The antibody Fv covered a largely helical surface of the plasmid maintenance system killer protein from a Chitinophagaceae bacterium, together with nearby loops and a strand.

Target sequence: MITSITHKGLRKFYEEGDAALLDNRYLIKLEMIMSALDAITEEKDITALGKNIHKLKGNYEGYWSLNITGNLRMIFKFEKQNILNIDLVDYH

Starting design: VH: QVQLVESGGGVVQPGGSLRLSCAASGFEFSDSNMHWVRQVPGKGLEWVAIITSSTNSKYYADSVQGRFTISRDNSKKTLFLRMNSLRAEDTAVYYCAKDLGIMLVLDYWGQGTLVTVSS VL: DIQMTQSPSTLSASVGDRVTITCRASQGIDDDLAWYQQKPGKAPKLLIYKADSLESGVPSRFSGSGSGTEFTLTITSLQPEDFATYYCQQFEVPVTFGQGTKVEIK

A model of the two together, with the target as the first chain:
């Protein structure tokens, strides 16, 4: 279950359907991924999302990274059946 | 087994309207993202629209935005495409297709219904 | 939009041949690529997703490879039922298809 979203634009989109702060080209993928994340209850559900998802280390212990595009990743923490702190990171 | 059956195609004049239907069976329709894809006879494929299962959000190709409306009736397991202001370039076979899941990849397709826009 | 260009447009081959079809993206799409097979009068059928993952029920003579901008579909030992048109599709932003490659009997 999703319990927090750090990214302001993604939060407005998820909670209100307001996509003004997001790139319209990625909205379909973002919605489909958010829906899949909301259904997660255990760690194996995360690894089933695809081959581009992986755990992060160091300061991001407990976080996962998922590719949206070649330059855009979604990160989130998994803790006790919940998905927290969902954020979007752009790699230029 | 998964089946998708399109209907409602036909011949229409430019500026006219049509509504396509797609009857679905063999899977949980209400849990599936659904697409329309079209193909000019003897030519390539063009994605047209998606409707999501989670929020019933609707997204369209630029070529049809503002003229076409995708919708669904989960109780009847039916997908729809309302096409307004039809143009000659909308002439195609229209396919209903099921999304594989969290991808925009189409694992099951109907056999299509032909729409001809002709004066 | 990301344009997908297939080559060749038409390919003549014999049963038993090894066939390779190329798909090129106008910009990087990571591995967000699928391959479809379409026979005359039929709907497309999914063969491969995520560049190299074989869909259930697809014969192992089909394989995919590539990442970024250049991708290939390979059929080892072509069978009579493999004479068809093949399409690539990107799903990075949101969806576009290649123009198709027709594989014909020589």
């Amino acid at each position: 279950m999703i319990t927090s979203i750090t990214h302001k634009g993604l939060r407005k989109f998820y909670e209100e359907g307001d996509a003004a702060l997001l790139d319209n080209r990625y909205l379909i993928k973002l919605e489909m991924i958010m829906s899949a994340l909301d259904a997660i209850t255990e760690e194996k559900d995360i690894t089933a999302l695809g081959k581009n998802i992986h755990k992060l280390k160091g300061n991001y212990e407990g976080y996962w990274s998922l590719n949206i595009t070649g330059n855009l990743r979604m990160i989130f923490k998994f803790e006790k059946q919940n998905i927290l702190n969902i954020d979007l990171v752009d790699y230029h | 087994q998964v089946q998708l059956v399109e209907s409602g195609g036909g011949v229409v004049q430019p500026g006219g309207s049509l509504r396509l239907s797609c009857a679905a069976s063999g899977f949980e329709f209400s849990d599936s993202n659904m697409h329309w894809v079209r193909q000019v006879p003897g030519k390539g494929l063009e994605w047209v629209a998606i409707i999501t299962s989670s929020t019933n959000s609707k997204y369209y190709a630029d070529s049809v935005q503002g003229r076409f409306t995708i919708s669904r009736d989960n109780s009847k397991k039916t997908l729809f495409l309302r096409m307004n202001s039809l143009r000659a370039e909308d002439t195609a076979v229209y396919y209903c297709a099921k999304d594989l899941g969290i991808m925009l990849v189409l694992d099951y397709w109907g056999q299509g219904t032909l729409v001809t826009v002709s004066s | 939009d990301i344009q997908m260009t297939q080559s060749p447009s038409t390919l003549s081959a014999s049963v038993g041949d090894r066939v390779t079809i190329t798909c090129r993206a106008s910009q990087g799409i990571d591995d967000d690529l699928a391959w479809y097979q379409q026979k005359p009068g039929k709907a497309p059928k999914l063969l491969i997703y995520k560049a190299d993952s074989l869909e259930s029920g697809v014969p192992s003579r089909f394989s995919g490879s590539g990442s970024g901008t250049e991708f290939t579909l390979t059929i080892t030992s072509l069978q009579p039922e493999d004479f068809a048109t093949y399409y690539c599709q990107q799903f990075e932003v949101p969806v576009t298809f290649g123009q198709g490659t027709k594989v014909e009997i020589k």

Residues are numbered sequentially along each chain, and those without a VH or VL label belong to the target. Initially, VH packed against helical residues I28 and M32 and hydrogen-bonded to E31, while VL formed salt bridges with K29 and K51. All structures were modelled, and the effect of each replacement on binding was computed rather than measured. Each variant was built on, and compared with, the best design so far, called the baseline.

## Variant 1

VH T52→I/VL E92→H ranked better and became the baseline. In CDR-H2, VH I52 gave up threonine's hydrogen bond to E31 but extended its packing to M32. In CDR-L3, VL H92 stayed against T69, losing glutamate's salt bridge with K29 and hydrogen bond to G70. Added nonpolar contact may have outweighed these losses, although neither replacement was tested alone.

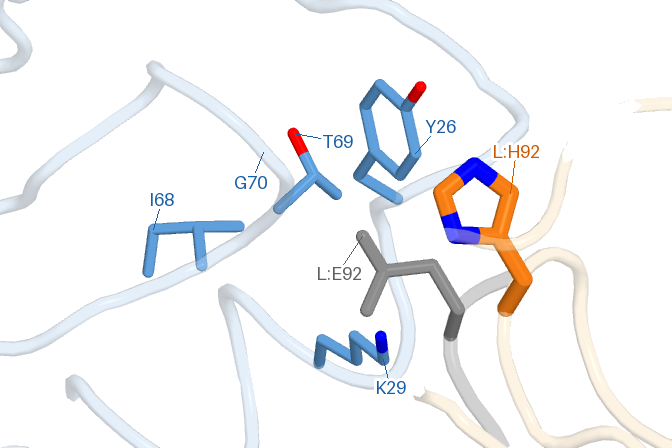
VL E92→H near Y26, K29, T69 and G70, with the old side chain gray, the new one orange and target residues blue. Throughout, dashed lines are the polar contacts of just the one model drawn; the text goes by what most predictions agree on, which may be fewer bonds.

## Variant 2

With VH I102→T/VL Y49→F/VL S53→T, computed binding held level. The smaller threonine in CDR-H3 only grazed M32, where isoleucine had packed, while VL H92 gained a backbone hydrogen bond to K29. Both VL replacements remained peripheral, and the baseline was kept.

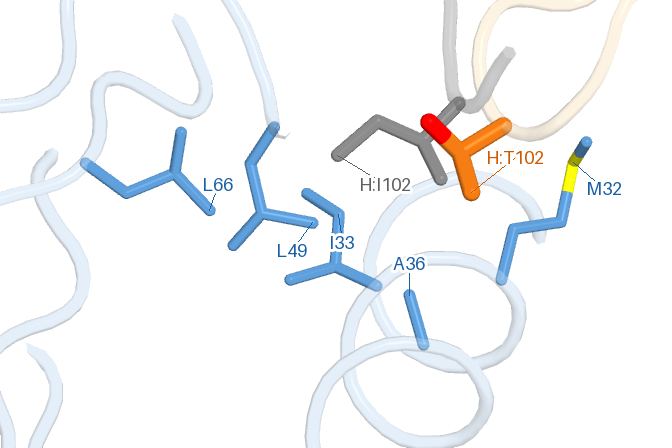
VH I102→T beside M32, I33, A36 and L49.

## Variant 3

VH S54→D/VH T55→K/VH S57→E ranked alongside the baseline and was not adopted. VH D54 preserved the hydrogen bond to S35, but the other replacements removed hydrogen bonds to E31: VH K55 lay against Y14, and VH E57 brought a like charge near E31. New packing, including VH I50 on M32, may have compensated.

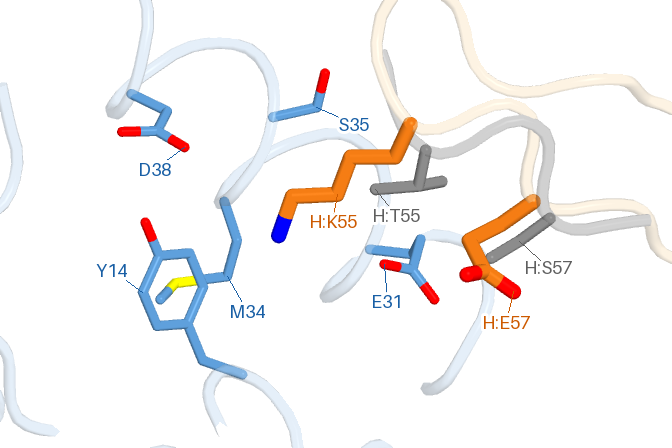
VH T55→K/VH S57→E with Y14, E31 and S35.

## Variant 4

VH I102→T/VL D30→S/VL S53→G left the ranking, and the baseline, unchanged. This time VH T102 packed against M32 and I33. VL S30 lost aspartate's hydrogen bond to the G70 backbone, but VL D32 left K29 to bond with T69 and G70, apparently filling that role. VL position 53 stayed marginal to K51.

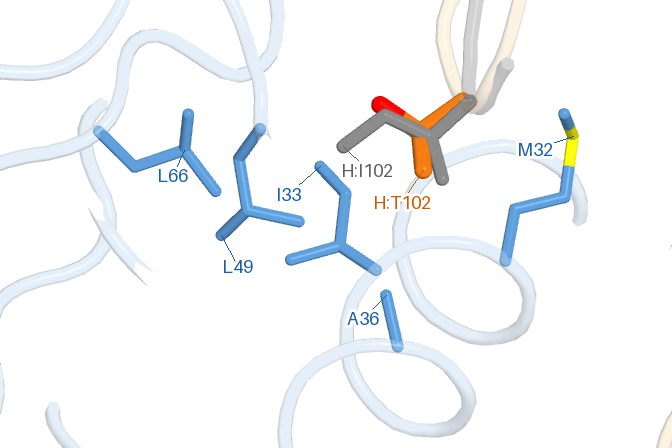
VH I102→T near M32, I33 and L49.

## Variant 5

Computed binding fell sharply with VH I52→Y/VH D99→N/VH I102→V, which was discarded. The original residues had all been at or near M32, but the variant could not be placed reliably on the target. Tyrosine may have been too bulky for the space beside E31 and M32, though the other replacements could also have contributed.

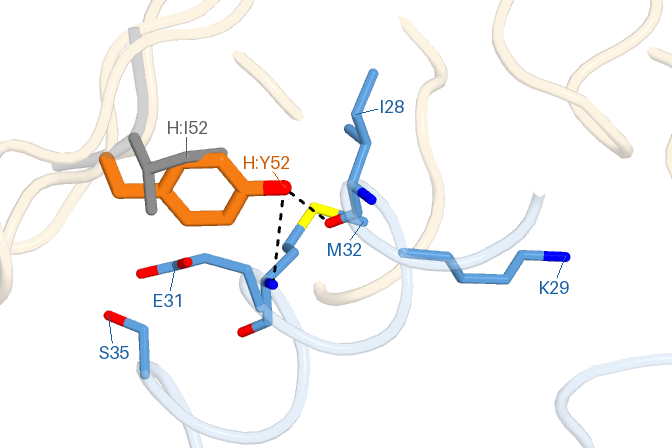
VH I52→Y with I28, E31, M32 and S35.

## Variant 6

VH I50→V/VH I52→W ranked far lower and was also dropped. The shorter VH V50 lost contact with I28. Tryptophan reached I28, E31 and M32 and hydrogen-bonded to S35, yet VH N33 and VH I102 came away from M32, and VH S54 from S35. The large ring perhaps made its contacts at its neighbours' expense.

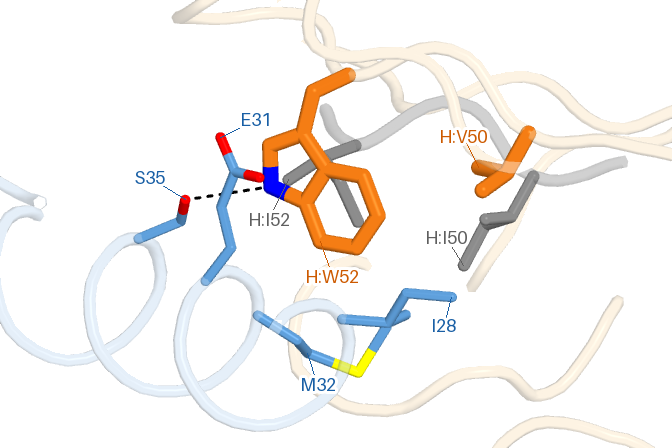
VH I50→V/VH I52→W beside I28, E31, M32 and S35.

## Variant 7

VL F91→Y made no appreciable difference to the ranking and was not retained. This CDR-L3 residue bonded to K29 through its backbone both before and after, and the added hydroxyl found no target partner.

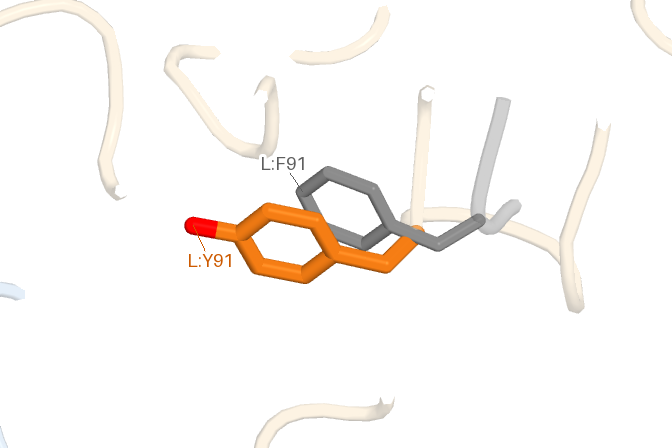
VL F91→Y, with no target residue close enough to be drawn.

## Variant 8

The modelled interaction grew stronger with VH L104→I, which entered the baseline. Leucine in CDR-H3 had packed against I28 and M32, whereas isoleucine kept only M32. Around it, VH I50 gained contact with M32, VH I102 moved from M32 to I33, and VH N33 and VH I52 left M32. Branching nearer the backbone may have improved the collective fit, but the contacts offered no simple explanation.

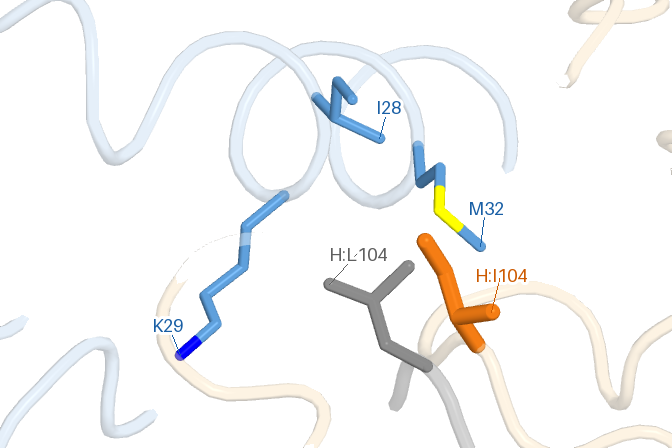
VH L104→I near I28, K29 and M32.

## Variant 9

VH I52→S/VL D30→L/VL D32→A was predicted to destabilize the complex severely and was rejected. No dependable binding arrangement emerged. The replacements removed the isoleucine lying against E31 and the CDR-L1 carboxylates that engaged G70 and K29. Weakening both chains' footholds together was a plausible cause.

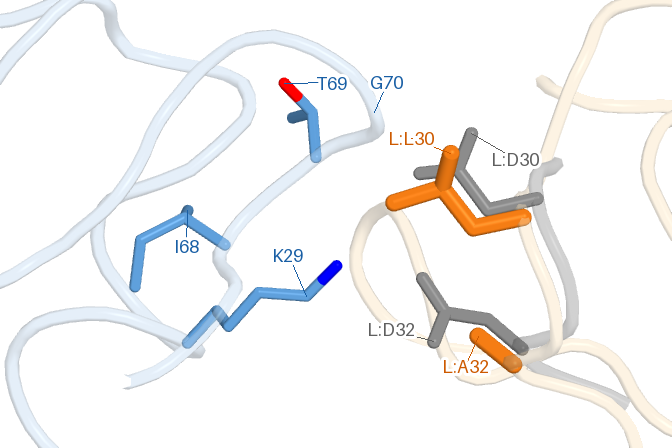
VL D30→L/VL D32→A, superimposed on the earlier design's pose, near K29, T69 and G70.

## Variant 10

Computed binding stayed much the same after VH M103→I, so methionine remained. Either side chain merely brushed M32, suggesting that this CDR-H3 position contributed little directly.

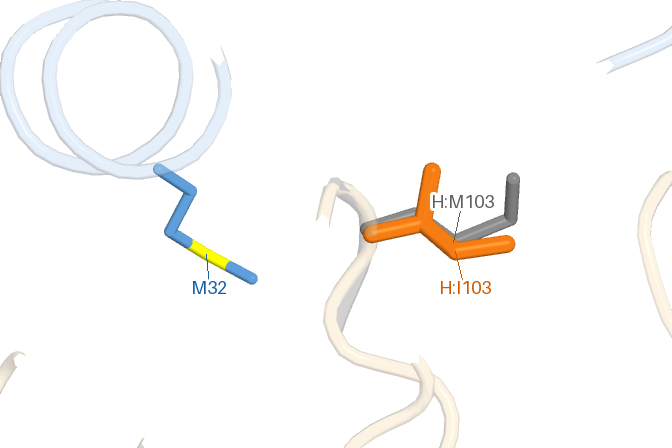
VH M103→I beside M32.

## Variant 11

VH D31→G/VH S54→G ranked higher and was carried forward. VH position 31, in CDR-H1, had no persistent target contact in either form. VH G54 surrendered serine's hydrogen bond and packing with S35, but VH S53 gained a backbone hydrogen bond to that residue, and VH I52 returned to M32. Glycine's conformational freedom may have let CDR-H2 settle against the helix.

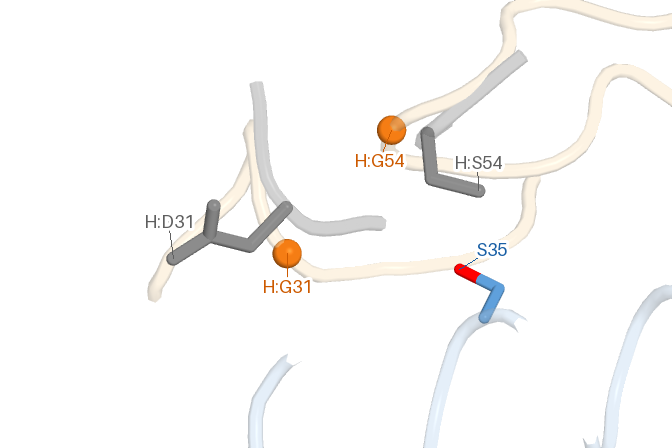
VH D31→G/VH S54→G with S35.

## Variant 12

VL P94→G had a neutral effect on the ranking, and the baseline stood. Proline had rested on I28, whereas glycine only skimmed R25, and VH I50 also lost I28. These contacts with I28 therefore appeared dispensable.

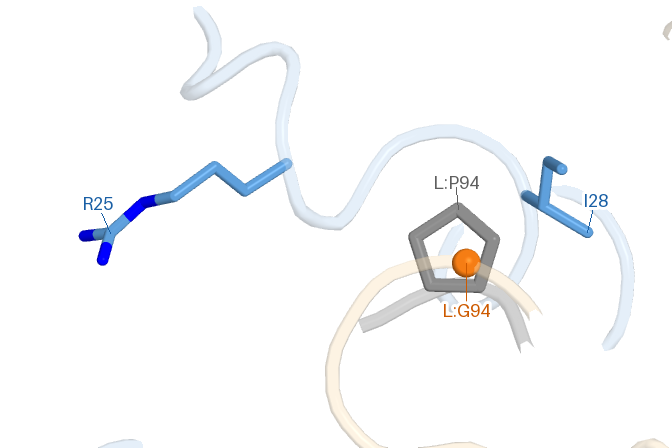
VL P94→G near R25 and I28.

## Variant 13

With VH G101→Q/VL V93→W, the modelled interaction became much weaker, and the pair was set aside. VH Q101 made only glancing contacts. Tryptophan exchanged valine's packing on R25 for a backbone hydrogen bond and leaned onto I28. Meanwhile, VH I50 lost I28 and M32, VL H92 lost its bond to K29, and VL K50 approached the similarly charged K29. The bulky ring may have disturbed the seating of both chains.

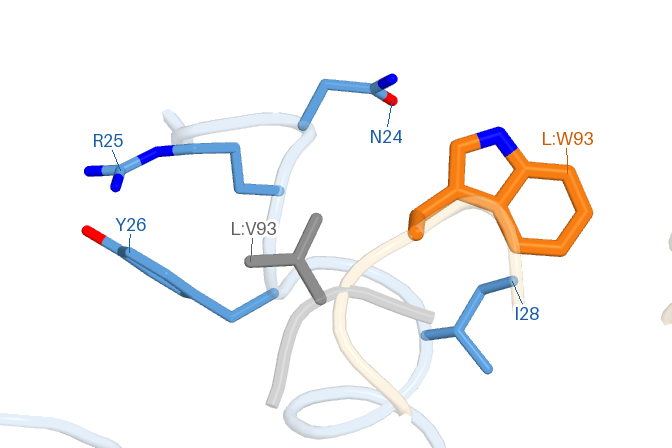
VL V93→W with N24, R25, Y26 and I28.

## Variant 14

VH N56→G ranked on a par with the baseline and was not taken up. Although within CDR-H2, neither residue maintained contact with the target, consistent with the lack of effect.

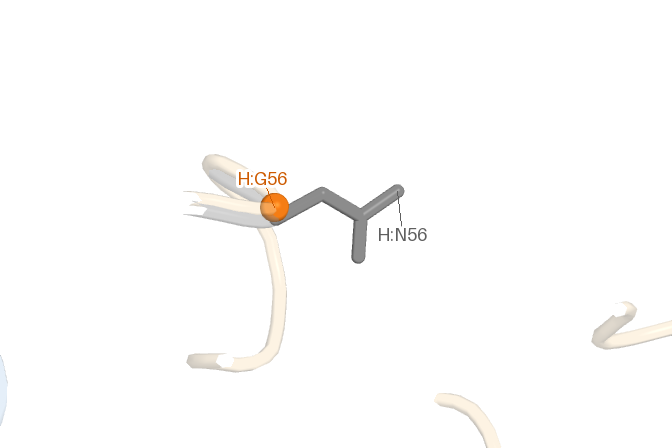
VH N56→G, with no target residue near enough to show.

## Variant 15

Computed binding went up with VH G101→Q/VH D107→P/VL P94→G, giving a new baseline. Where glycine had hardly reached M32, VH Q101 packed against A36. VH position 107 remained away from the target, and VL G94 again relinquished I28. Since VL P94→G alone had been neutral, the gain may have come from the A36 contact or from proline shaping CDR-H3. The result also pointed toward tryptophan as the liability in variant 13.

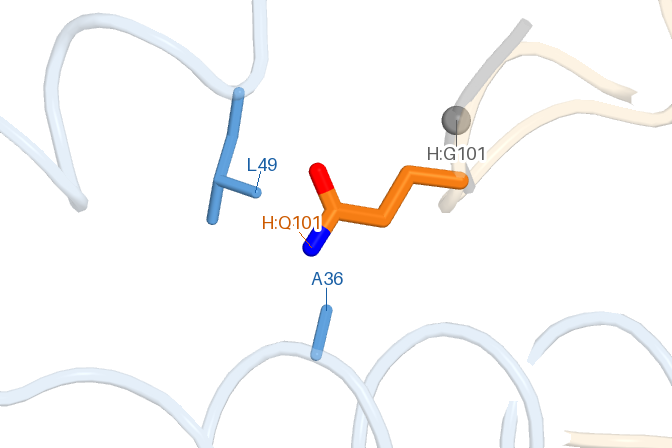
VH G101→Q near A36 and L49.

## Variant 16

VH S53→N/VL S53→D neither raised nor lowered the ranking noticeably, and both serines were kept. Asparagine reproduced the hydrogen bonds to S35. In CDR-L2, aspartate converted a hydrogen bond with K51 into a salt bridge, whose benefit may have been offset by the cost of shedding water.

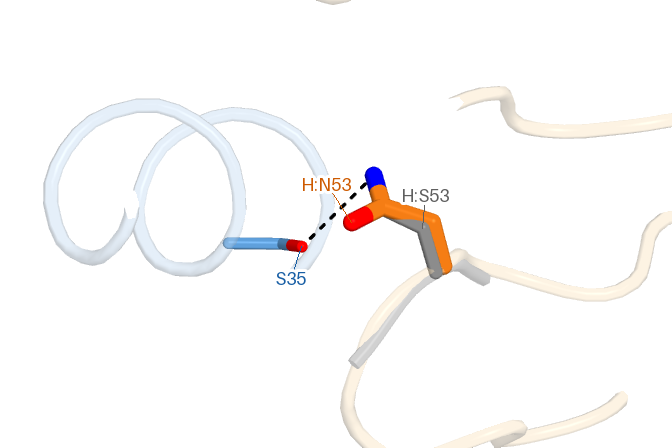
VH S53→N beside S35.

## Variant 17

VH I102→E ranked worse, so isoleucine stayed. Glutamate retained packing with L49 but lost I33. Variants carrying threonine here had been tolerated, which suggested that the difficulty lay in placing a charge among nonpolar side chains.

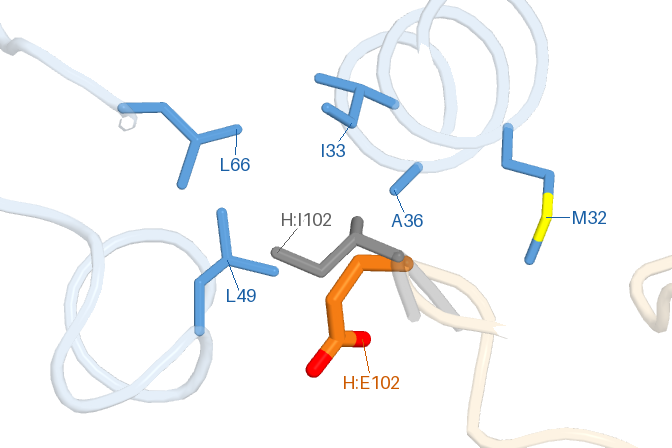
VH I102→E with M32, I33, A36, L49 and L66.

## The resulting design

Variant 15 was the best design overall and ranked far above the start, with a confidently modelled interface. It carried VH D31→G/T52→I/S54→G/G101→Q/L104→I/D107→P and VL E92→H/P94→G.

Final design: VH: QVQLVESGGGVVQPGGSLRLSCAASGFEFSGSNMHWVRQVPGKGLEWVAIIISGTNSKYYADSVQGRFTISRDNSKKTLFLRMNSLRAEDTAVYYCAKDLQIMIVLPYWGQGTLVTVSS VL: DIQMTQSPSTLSASVGDRVTITCRASQGIDDDLAWYQQKPGKAPKLLIYKADSLESGVPSRFSGSGSGTEFTLTITSLQPEDFATYYCQQFHVGVTFGQGTKVEIK

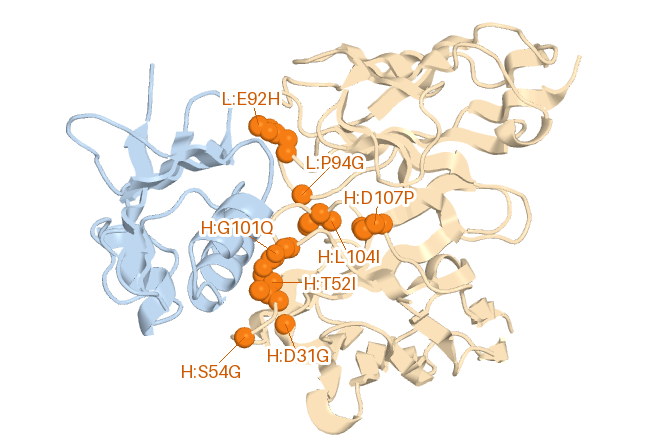
The whole final complex, with the target pale blue, the binder pale orange and side chains differing from the start as orange spheres.

The predictions favored medium-sized aliphatic side chains around M32, I33 and L49, supplied by isoleucines at VH 50, 52, 102 and 104, with VH Q101 extending onto A36. Polar groups bordered this patch: VH S53 bonded to S35 beside the flexible VH G54, and VH T55, S57 and Y59 bonded to E31, although the first two proved replaceable in combination. On the other side, VL D30 and D32 supplied carboxylates for G70 and K29, VL H92 lay against T69, and the compact VL V93 met R25 and Y26. A salt bridge to K51 brought no evident advantage.

The clearest feature to avoid was negative charge at VH 102. The predictions also disfavored large aromatics at VH 52 or VL 93, and removing both CDR-L1 aspartates while shrinking VH 52, although those lessons came from combined replacements.